Client: The target is an ABM domain-containing protein from Nitrosocosmicus.

Target sequence: MSENIHVRAEFLIKEDNVEQFKKLIREMSRAVEVNEPTTLVYQAYFNTDGTKCMVPETYVDSKAVISHNESDASKMILPKIFNIAKLNTLDVYGNPNNELKKLLVGFNSQIFNLYTGFSRKGE

Starting nanobody, numbered sequentially along the chain: QVQLQESGGGLVQAGGSLRLSCAVSGITLAFFPIYWYRQAPGKQRELVAIIFFADSKYYADSAKGRFTISRDNTKNTVYLQMDNLKPEDTAVYYCNAYGRGNDYWGQGTQVTVSS

Predicted complex (target, then binder):
Amino acid sequence: MSENIHVRAEFLIKEDNVEQFKKLIREMSRAVEVNEPTTLVYQAYFNTDGTKCMVPETYVDSKAVISHNESDASKMILPKIFNIAKLNTLDVYGNPNNELKKLLVGFNSQIFNLYTGFSRKGE
Amino acid sequence: QVQLQESGGGLVQAGGSLRLSCAVSGITLAFFPIYWYRQAPGKQRELVAIIFFADSKYYADSAKGRFTISRDNTKNTVYLQMDNLKPEDTAVYYCNAYGRGNDYWGQGTQVTVSS
């Protein structure tokens, strides 16, 4: 049974903040890649004018999500991101444990439990 | 219907304190981040503070060390405690709830800080 947790965050960014947001999310992605081996995917995707950003994330399990939320990168960089962008949604796919569910309440997250499917790792 | 109502503004001398309230109805406060913004005459609206889930908080540089955001979910109300006020804090202060494509604003409360 997969313990993986997938997160989908959507940010809305005012036009004059787009370049700064790109700099911050790149900084976040690099910090997570270097320091957080239990975060398997952390990617940022922009619409055409850069005013919407989707951030798909994959964690090995619920503890990894909580560790990322408490990380130095999150403590230092997320406040700067929230200063220039609004978090529209943060939704979760998988089977979060009770500790993670409590965390997700504050984001008004929808939780979608795993029913079926597979993940194919790069060969 | 969703309503946000600010209160607690007024006239205060520099160095003084005010506590703003944002009373929320029509949504469950615990499920939305709440933002405080301010807008001085002739300036763009700027972020002051945010309160997130489990009382995670963010402050703009202008507010750090002087302002404290908090919430009382039993009263569905968010507070902004403003200490050591300066004339440059003079503005209309707005609370805002945003999420899932919904952007709710209060009418604002005036804060005036005299020298």
């Amino acid at each position: 049974m997969s313990e993986n947790i997938h997160v989908r965050a959507e940010f809305l960014i005012k036009e004059d903040n787009v370049e700064q947001f790109k700099k911050l999310i790149r900084e976040m992605s690099r910090a997570v890649e270097v320091n957080e081996p239990t975060t398997l995917v952390y990617q940022a995707y922009f619409n055409t004018d850069g005013t919407k950003c989707m951030v798909p994330e994959t964690y090995v399990d619920s503890k990894a999500v909580i560790s990322h939320n408490e990380s130095d990168a999150s403590k230092m960089i997320l406040p700067k991101i929230f200063n220039i962008a609004k978090l529209n949604t943060l939704d979760v796919y998988g089977n979060p444990n009770n500790e993670l569910k409590k965390l997700l309440v504050g984001f008004n997250s929808q939780i979608f439990n795993l029913y079926t499917g597979f993940s194919r790792k790069g060969e | 219907q969703v309503q946000l109502q600010e209160s607690g503004g007024g006239l205060v001398q520099a160095g003084g304190s005010l506590r703003l309230s944002c009373a929320v109805s029509g949504i469950t406060l615990a499920f939305f981040p709440i933002y405080w913004y301010r807008q001085a005459p002739g300036k763009q609206r700027e972020l002051v503070a945010i309160i997130f889930f489990a009382d995670s908080k963010y402050y703009a540089d202008s507010a750090k060390g002087r302002f404290t955001i908090s919430r009382d979910n039993t009263k569905n109300t968010v507070y902004l405690q403003m200490d050591n006020l300066k004339p440059e804090d003079t503005a209309v202060y707005y609370c805002n709830a945003y999420g899932r494509g919904n952007d709710y604003w209060g009418q604002g409360t005036q804060v005036t800080v005299s020298s």

Consultant: Nothing here is measured in a lab: every structure and every effect is a computed prediction.

Client: Do Pro33Ile and Tyr58Ile improve the binder's fit to the target?

Consultant: No, predicted binding worsens. The binder's Pro33, in CDR1, only grazes target Gly106, while its Tyr58, in CDR2, rests against target Pro79 and Asn83. The variant cannot be placed reliably, and either change could be responsible.

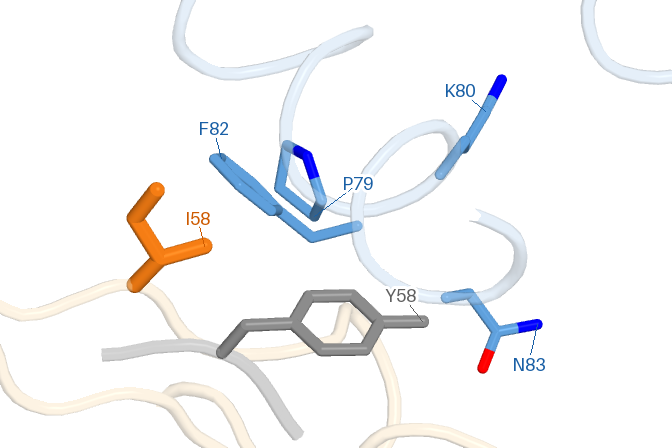
Tyr58Ile near target Pro79, Phe82 and Asn83, with the old side chain gray, the new one orange and target residues blue. These views use one predicted model apiece and draw its polar contacts as dashes; the description keeps to bonds found in a majority of the models.

Client: True or false: Asn96Asp with Arg100Thr would outperform the starting design.

Consultant: False, it is predicted to do far worse. In CDR3, Asn96 hydrogen-bonds to target Lys86, and Arg100 forms a salt bridge with target Asp91 and backbone hydrogen bonds with Asn88. Threonine cannot supply that salt bridge, which may contribute, but the variant's contacts are uncertain.

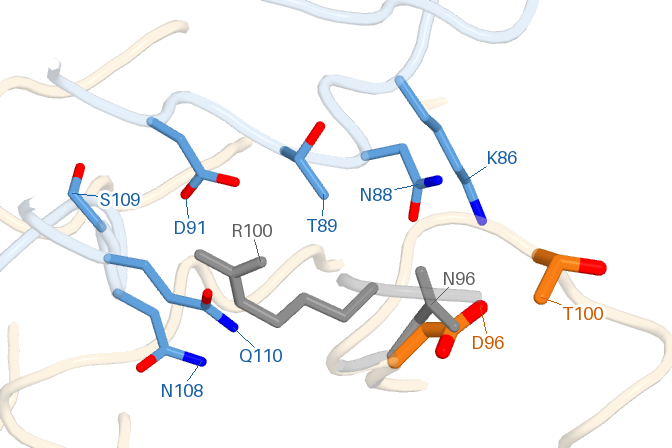
Arg100Thr and Asn96Asp laid onto the earlier pose, near target Lys86, Asn88 and Asp91.

Client: If Tyr58Thr, Tyr98Glu and Arg100His were made, would binding suffer?

Consultant: Yes, predicted binding would suffer badly. Tyr98, in CDR3, lies against target Leu12, Lys86 and Asn88, hydrogen-bonding to the last. Two aromatic rings and the salt bridge go at once, and no dependable pose shows which loss matters most.

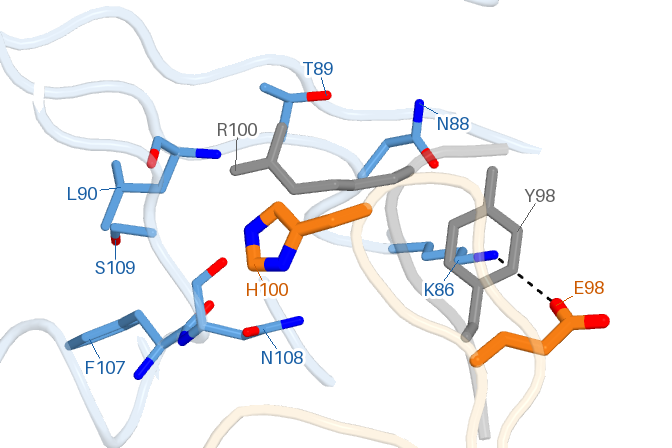
Arg100His and Tyr98Glu near target Lys86, Asn88 and Thr89.

Client: Does the nanobody bind better with Tyr35Leu and Asn96Glu?

Consultant: No, it is expected to bind far worse. Binder Tyr35, in CDR1, and Asn96 both meet target Lys86. Glutamate might seem a natural partner for lysine, but a charge pair also needs suitable geometry, and no convincing arrangement emerges.

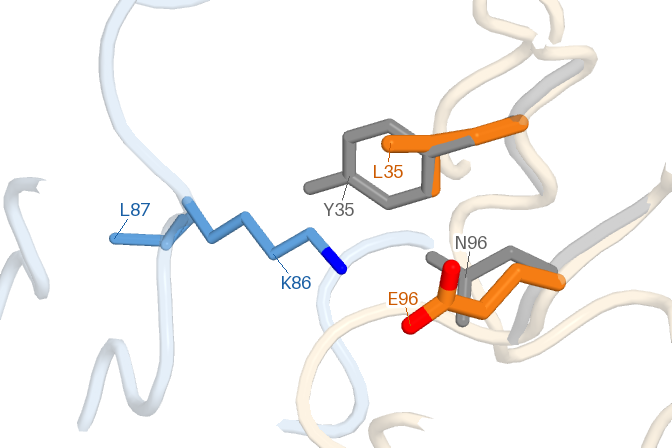
Tyr35Leu and Asn96Glu laid onto the earlier pose, beside target Lys86 and Leu87.

Client: Does Pro33Gln improve complementarity at the interface?

Consultant: No, modelled binding worsens, and the variant's placement is unclear. Proline's faint contact with target Gly106 hardly explains this. Proline restricts the backbone, so replacing it may loosen CDR1 in this design.

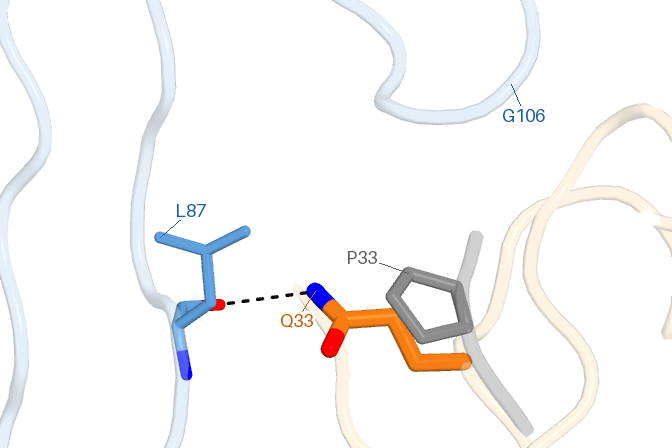
Pro33Gln near target Leu87 and Gly106.

Client: True or false: Phe32Leu with Tyr35Phe would beat the starting design.

Consultant: False, it is predicted to fall far behind. In CDR1, Phe32 just brushes target Asn108, and Tyr35 leans on target Lys86. One loses its ring and the other its hydroxyl. Both changes look mild, yet together they leave no trustworthy pose.

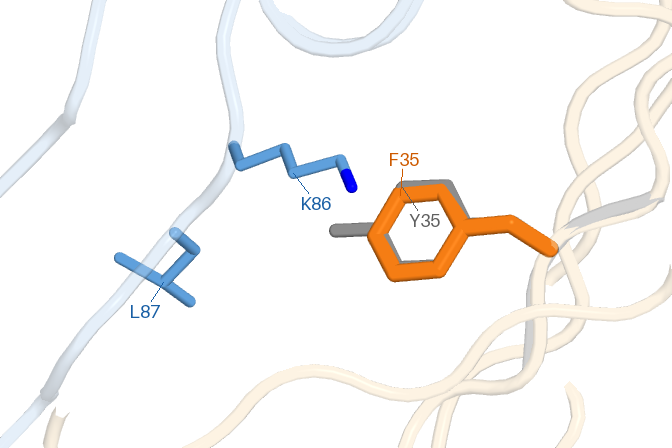
Tyr35Phe laid onto the earlier pose, beside target Lys86 and Leu87.

Client: Would binding suffer with Tyr98Asp?

Consultant: Yes, computed binding drops sharply. The new contacts are unresolved, but aspartate is probably too short to cover target Leu12, Lys86 and Asn88 as tyrosine does. A negative charge near that lysine appears to be no substitute.

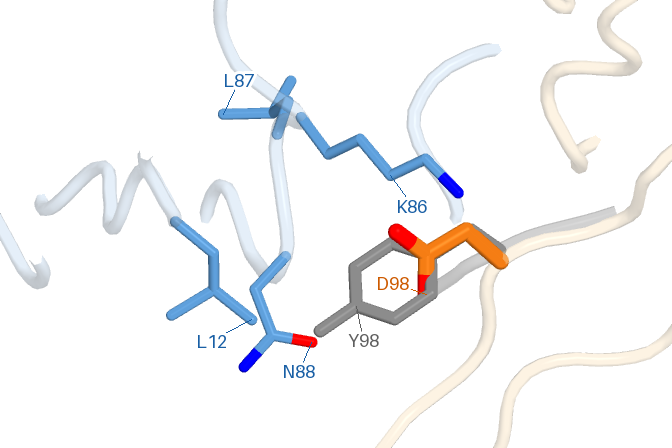
Tyr98Asp laid onto the earlier pose, near target Leu12, Lys86 and Asn88.

Client: Does the nanobody bind better with Phe52Ile?

Consultant: Yes, predicted binding is better, making this the best design so far. In CDR2, Phe52 contacts target Phe82, whereas isoleucine reaches both Phe82 and Pro79. The pose shifts: binder Ile27, Phe31 and Arg100 gain packing against target Phe107, Leu104 and Asn108 respectively, while binder Phe53 leaves Phe107. The smaller, branched side chain may let the binder settle better on this hydrophobic patch.

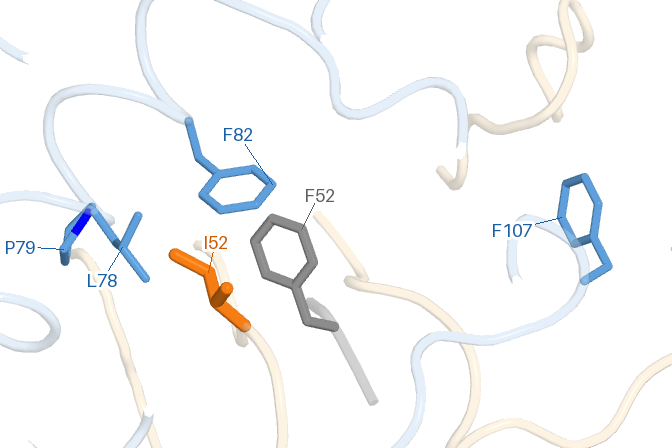
Phe52Ile near target Leu78, Pro79, Phe82 and Phe107.

Client: With that carried forward, do Phe32His, Tyr98Val and Gly99Ala improve the fit?

Consultant: No, predicted binding worsens greatly, with no clear placement. Binder Phe32 now sits against target Gly106 and Phe107, and histidine is more polar. Valine shortens the side chain covering target Leu12, Lys86 and Asn88, while alanine restricts CDR3 at a glycine that makes little contact. Any of these could hurt.

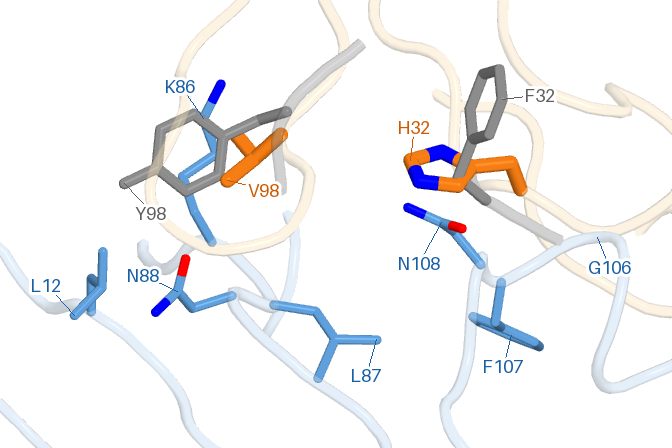
Phe32His and Tyr98Val near target Leu12, Lys86, Asn88 and Phe107.

Client: True or false: Ser56Leu would outperform the best design so far.

Consultant: False, the two are predicted to roughly tie. Ser56, in CDR2, skims the target, whereas leucine nestles against target Lys75 and Leu78. Binder Phe53 regains target Phe107, but the packing recently gained by binder Ile27, Phe31 and Arg100 disappears. The effects may cancel, and the change is not kept.

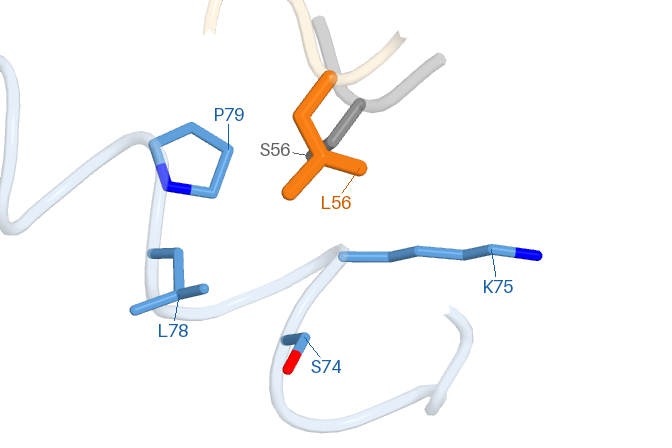
Ser56Leu near target Ser74, Lys75, Leu78 and Pro79.

Client: If Ser56Leu and Gly99Arg were made together, would binding suffer?

Consultant: Yes, modelled binding would suffer. The leucine meets target Ser74, Lys75 and Leu78, and the arginine reaches target Asn108, against which binder Arg100 stops packing. Since Ser56Leu alone is about neutral, Gly99Arg looks unhelpful in this setting, though the contacts do not show why.

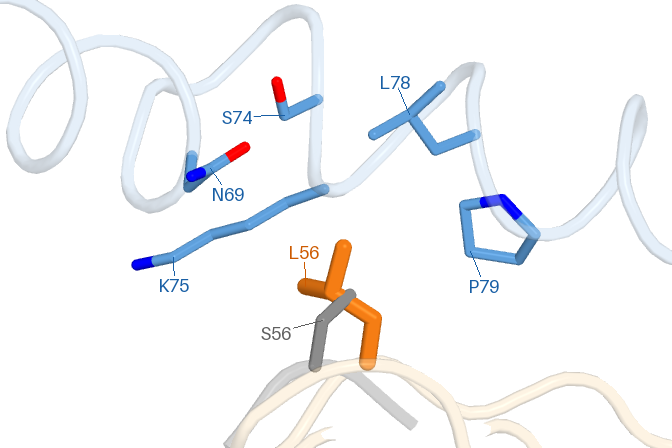
Ser56Leu near target Asn69, Ser74, Lys75 and Leu78.

Client: Does the nanobody bind better with Ala30Ile, Phe31Arg and Gly99Arg?

Consultant: Yes, it is predicted to bind far better and becomes the best design so far. In CDR1, position 30 stays in light contact, while position 31 trades packing against target Leu104 for packing and a hydrogen bond with Asn108. Binder Arg99 lies along target Phe107 and Asn108; arginine's long stem and polar tip may suit that mixed surface. The pose shifts too: binder Pro33 reaches target Phe107, and framework Leu47 replaces binder Ile52 against target Pro79 and Phe82. No single change can take the credit.

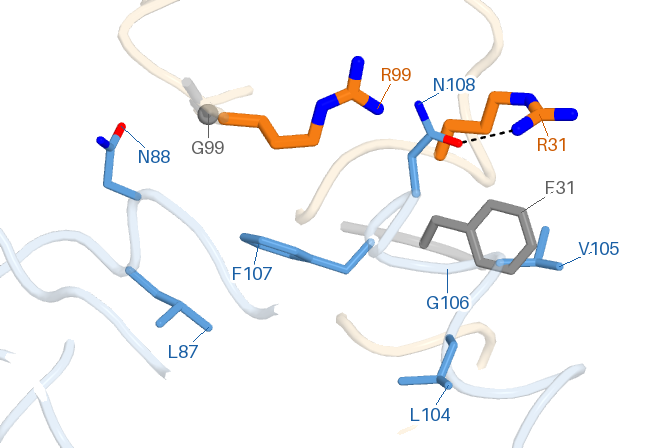
Phe31Arg and Gly99Arg near target Leu104, Phe107 and Asn108.

Client: Building on that, do Ala54Phe and Gly101Pro improve complementarity?

Consultant: No, computed binding is far worse. In CDR2, Phe54 gains contacts with target Ile66, Asn69, Glu70 and Leu103. However, CDR3 loses Gly101's backbone hydrogen bond to target Asn88, the pose moves, and framework Tyr37 loses its bond to target Lys86. Proline's rigidity and lack of an amide hydrogen may be at fault, or the bulky ring may displace the binder.

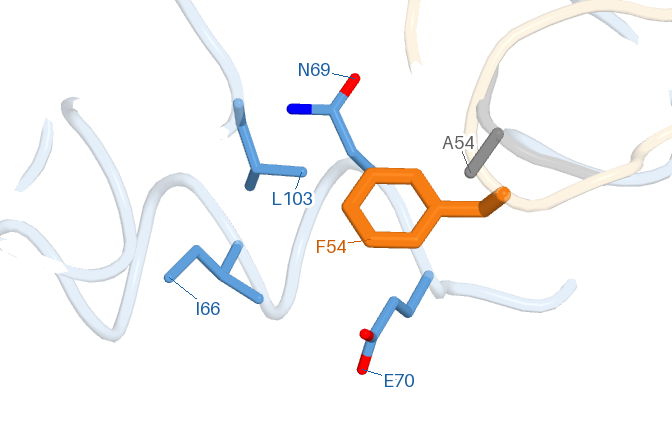
Ala54Phe near target Ile66, Asn69, Glu70 and Leu103, with the old binder laid onto the new pose.

Client: True or false: Pro33Lys, Phe53Ser and Arg100Asn would beat the best design so far.

Consultant: False, the variant is expected to do far worse. Binder Lys33 gains a hydrogen bond to target Leu87's backbone. But serine gives up CDR2's hydrophobic packing against target Leu87, Leu90, Leu103 and Phe107, and asparagine exchanges the links to target Asn88 and Asp91 for a bond to Asn108. Those losses plausibly outweigh the gains.

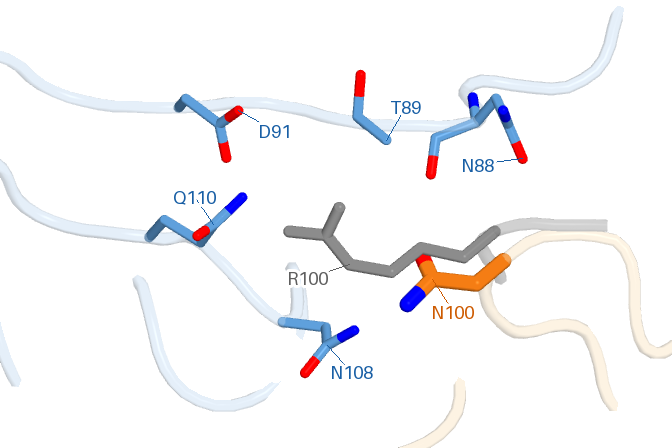
Arg100Asn near target Asn88, Asp91 and Asn108.

Client: Would binding suffer with Phe53Leu?

Consultant: No, predicted binding holds about steady. Leucine keeps target Leu103 and adds Leu104, though it gives up Leu87, Leu90 and Phe107, while binder Ile52 regains target Phe82. Hydrophobic character may matter more here than aromaticity. The binder retains Phe53.

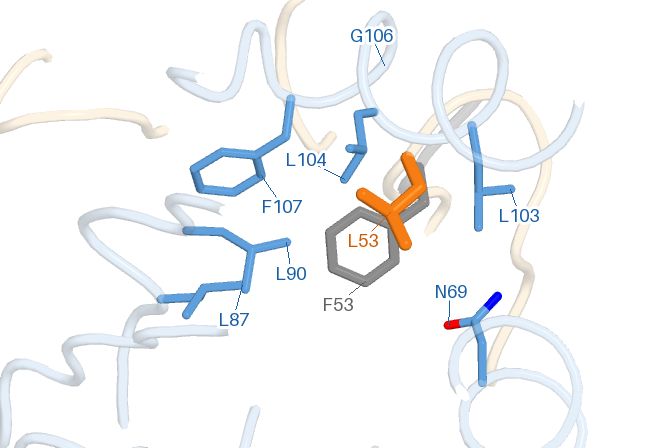
Phe53Leu near target Leu87, Leu90, Leu103, Leu104 and Phe107.

Client: Does the nanobody bind better with Tyr58Pro and Tyr98Phe?

Consultant: No, predicted binding is far worse, and the pose is uncertain. Binder Tyr58 now hydrogen-bonds to target Asn69 and spans Ser74, Lys75, Leu78 and Pro79, which proline could hardly do. Phenylalanine at 98 lacks the hydroxyl that probably bonds to target Asn88. This trial cannot separate the two losses.

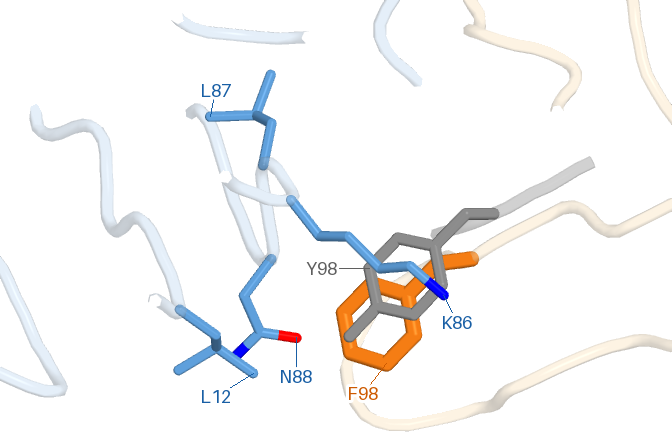
Tyr98Phe near target Leu12, Lys86 and Asn88.

Client: Does Tyr98Trp improve the fit?

Consultant: No, modelled binding worsens greatly, leaving no reliable placement. Tryptophan is aromatic too, but it is bulkier and carries its hydrogen-bond donor elsewhere. The site at target Lys86 and Asn88 seems to need tyrosine's particular shape and polarity.

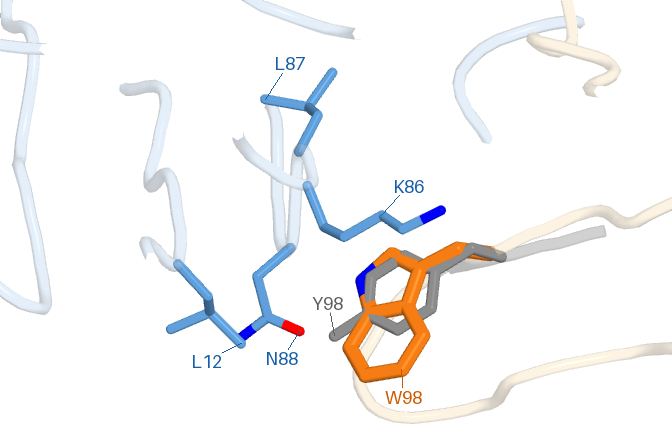
Tyr98Trp near target Leu12, Lys86 and Asn88.

Client: True or false: Pro33Leu, Ala54Val and Ser56Tyr would outperform the best design so far.

Consultant: False, they are predicted to fall far short. Binder Pro33 rests on target Phe107, binder Ala54 lightly touches the target around Leu103, and binder Ser56 hydrogen-bonds to target Asn69. Enlarging all three may crowd the interface, though there is no dependable structure to confirm it.

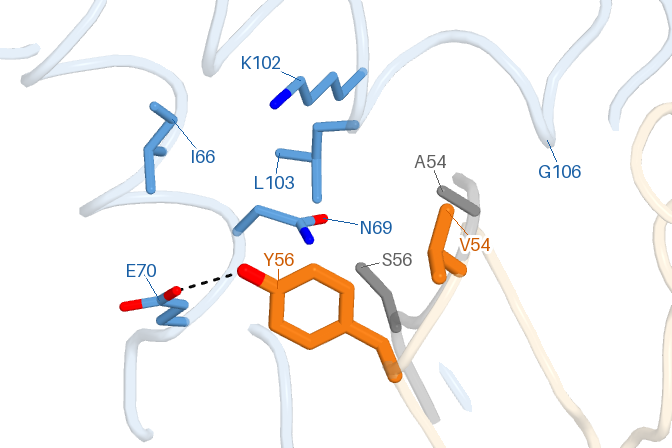
Ser56Tyr and Ala54Val near target Asn69, Lys102 and Leu103.

Client: If Pro33Gln and Ser56Leu were made, would binding suffer?

Consultant: No, predicted binding would actually improve, and both changes are kept. Binder Gln33 trades proline's contact with target Phe107 for packing against Leu87 and a hydrogen bond to its backbone. Binder Leu56 rests against target Asn69, replacing serine's hydrogen bond. Binder Phe53 and Tyr58 gain target Leu104 and Phe82 respectively, though some contacts elsewhere are lost. Neither change helps alone in earlier designs, so the benefit may depend on their pairing or on the shifted pose.

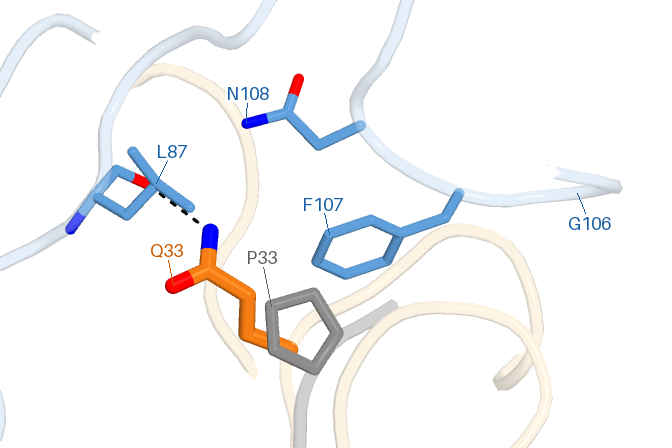
Pro33Gln near target Leu87, Gly106 and Phe107.

Client: Which design is best overall?

Consultant: The one carrying Ala30Ile, Phe31Arg, Pro33Gln, Phe52Ile, Ser56Leu and Gly99Arg. It is predicted to bind far better than the start, with a confidently modelled interface.

Final sequence: QVQLQESGGGLVQAGGSLRLSCAVSGITLIRFQIYWYRQAPGKQRELVAIIIFADLKYYADSAKGRFTISRDNTKNTVYLQMDNLKPEDTAVYYCNAYRRGNDYWGQGTQVTVSS

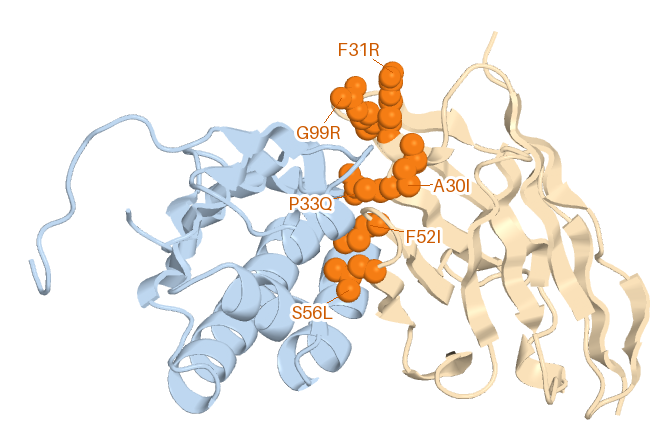
The final complex, with the target pale blue, the binder pale orange and side chains that differ from the start as orange spheres.

Client: What does this target want from a binder?

Consultant: The predictions favor hydrogen-bonding partners along the target strand from Lys86 to Asn88. Binder Tyr37 and Asn96 bond to Lys86, binder Gln33 to Leu87's backbone, and binder Tyr98 and the Gly101 backbone to Asn88. Tyrosine at 98 has the clearest support, since both aspartate and tryptophan fare far worse as single changes.

Beside that strand, they favor hydrophobic side chains. Binder Tyr35, Leu47, Ile50 and Tyr58 cover the target helix around Pro79 and Phe82, with Tyr58 also bonding to target Asn69's backbone. Phenylalanine or leucine at binder position 53 suits the patch around target Leu103. Arginines at 31 and 99 are favored as a group with Ile30, although some of their initial contacts do not persist.

The predictions discourage acidic residues at binder positions 96 and 98, replacing Tyr35, Tyr58 or Arg100, serine at 53 and proline at 101, though most of that evidence comes from combined changes. They also favor revisiting a change once the pose has shifted, because its value can depend on the rest of the design.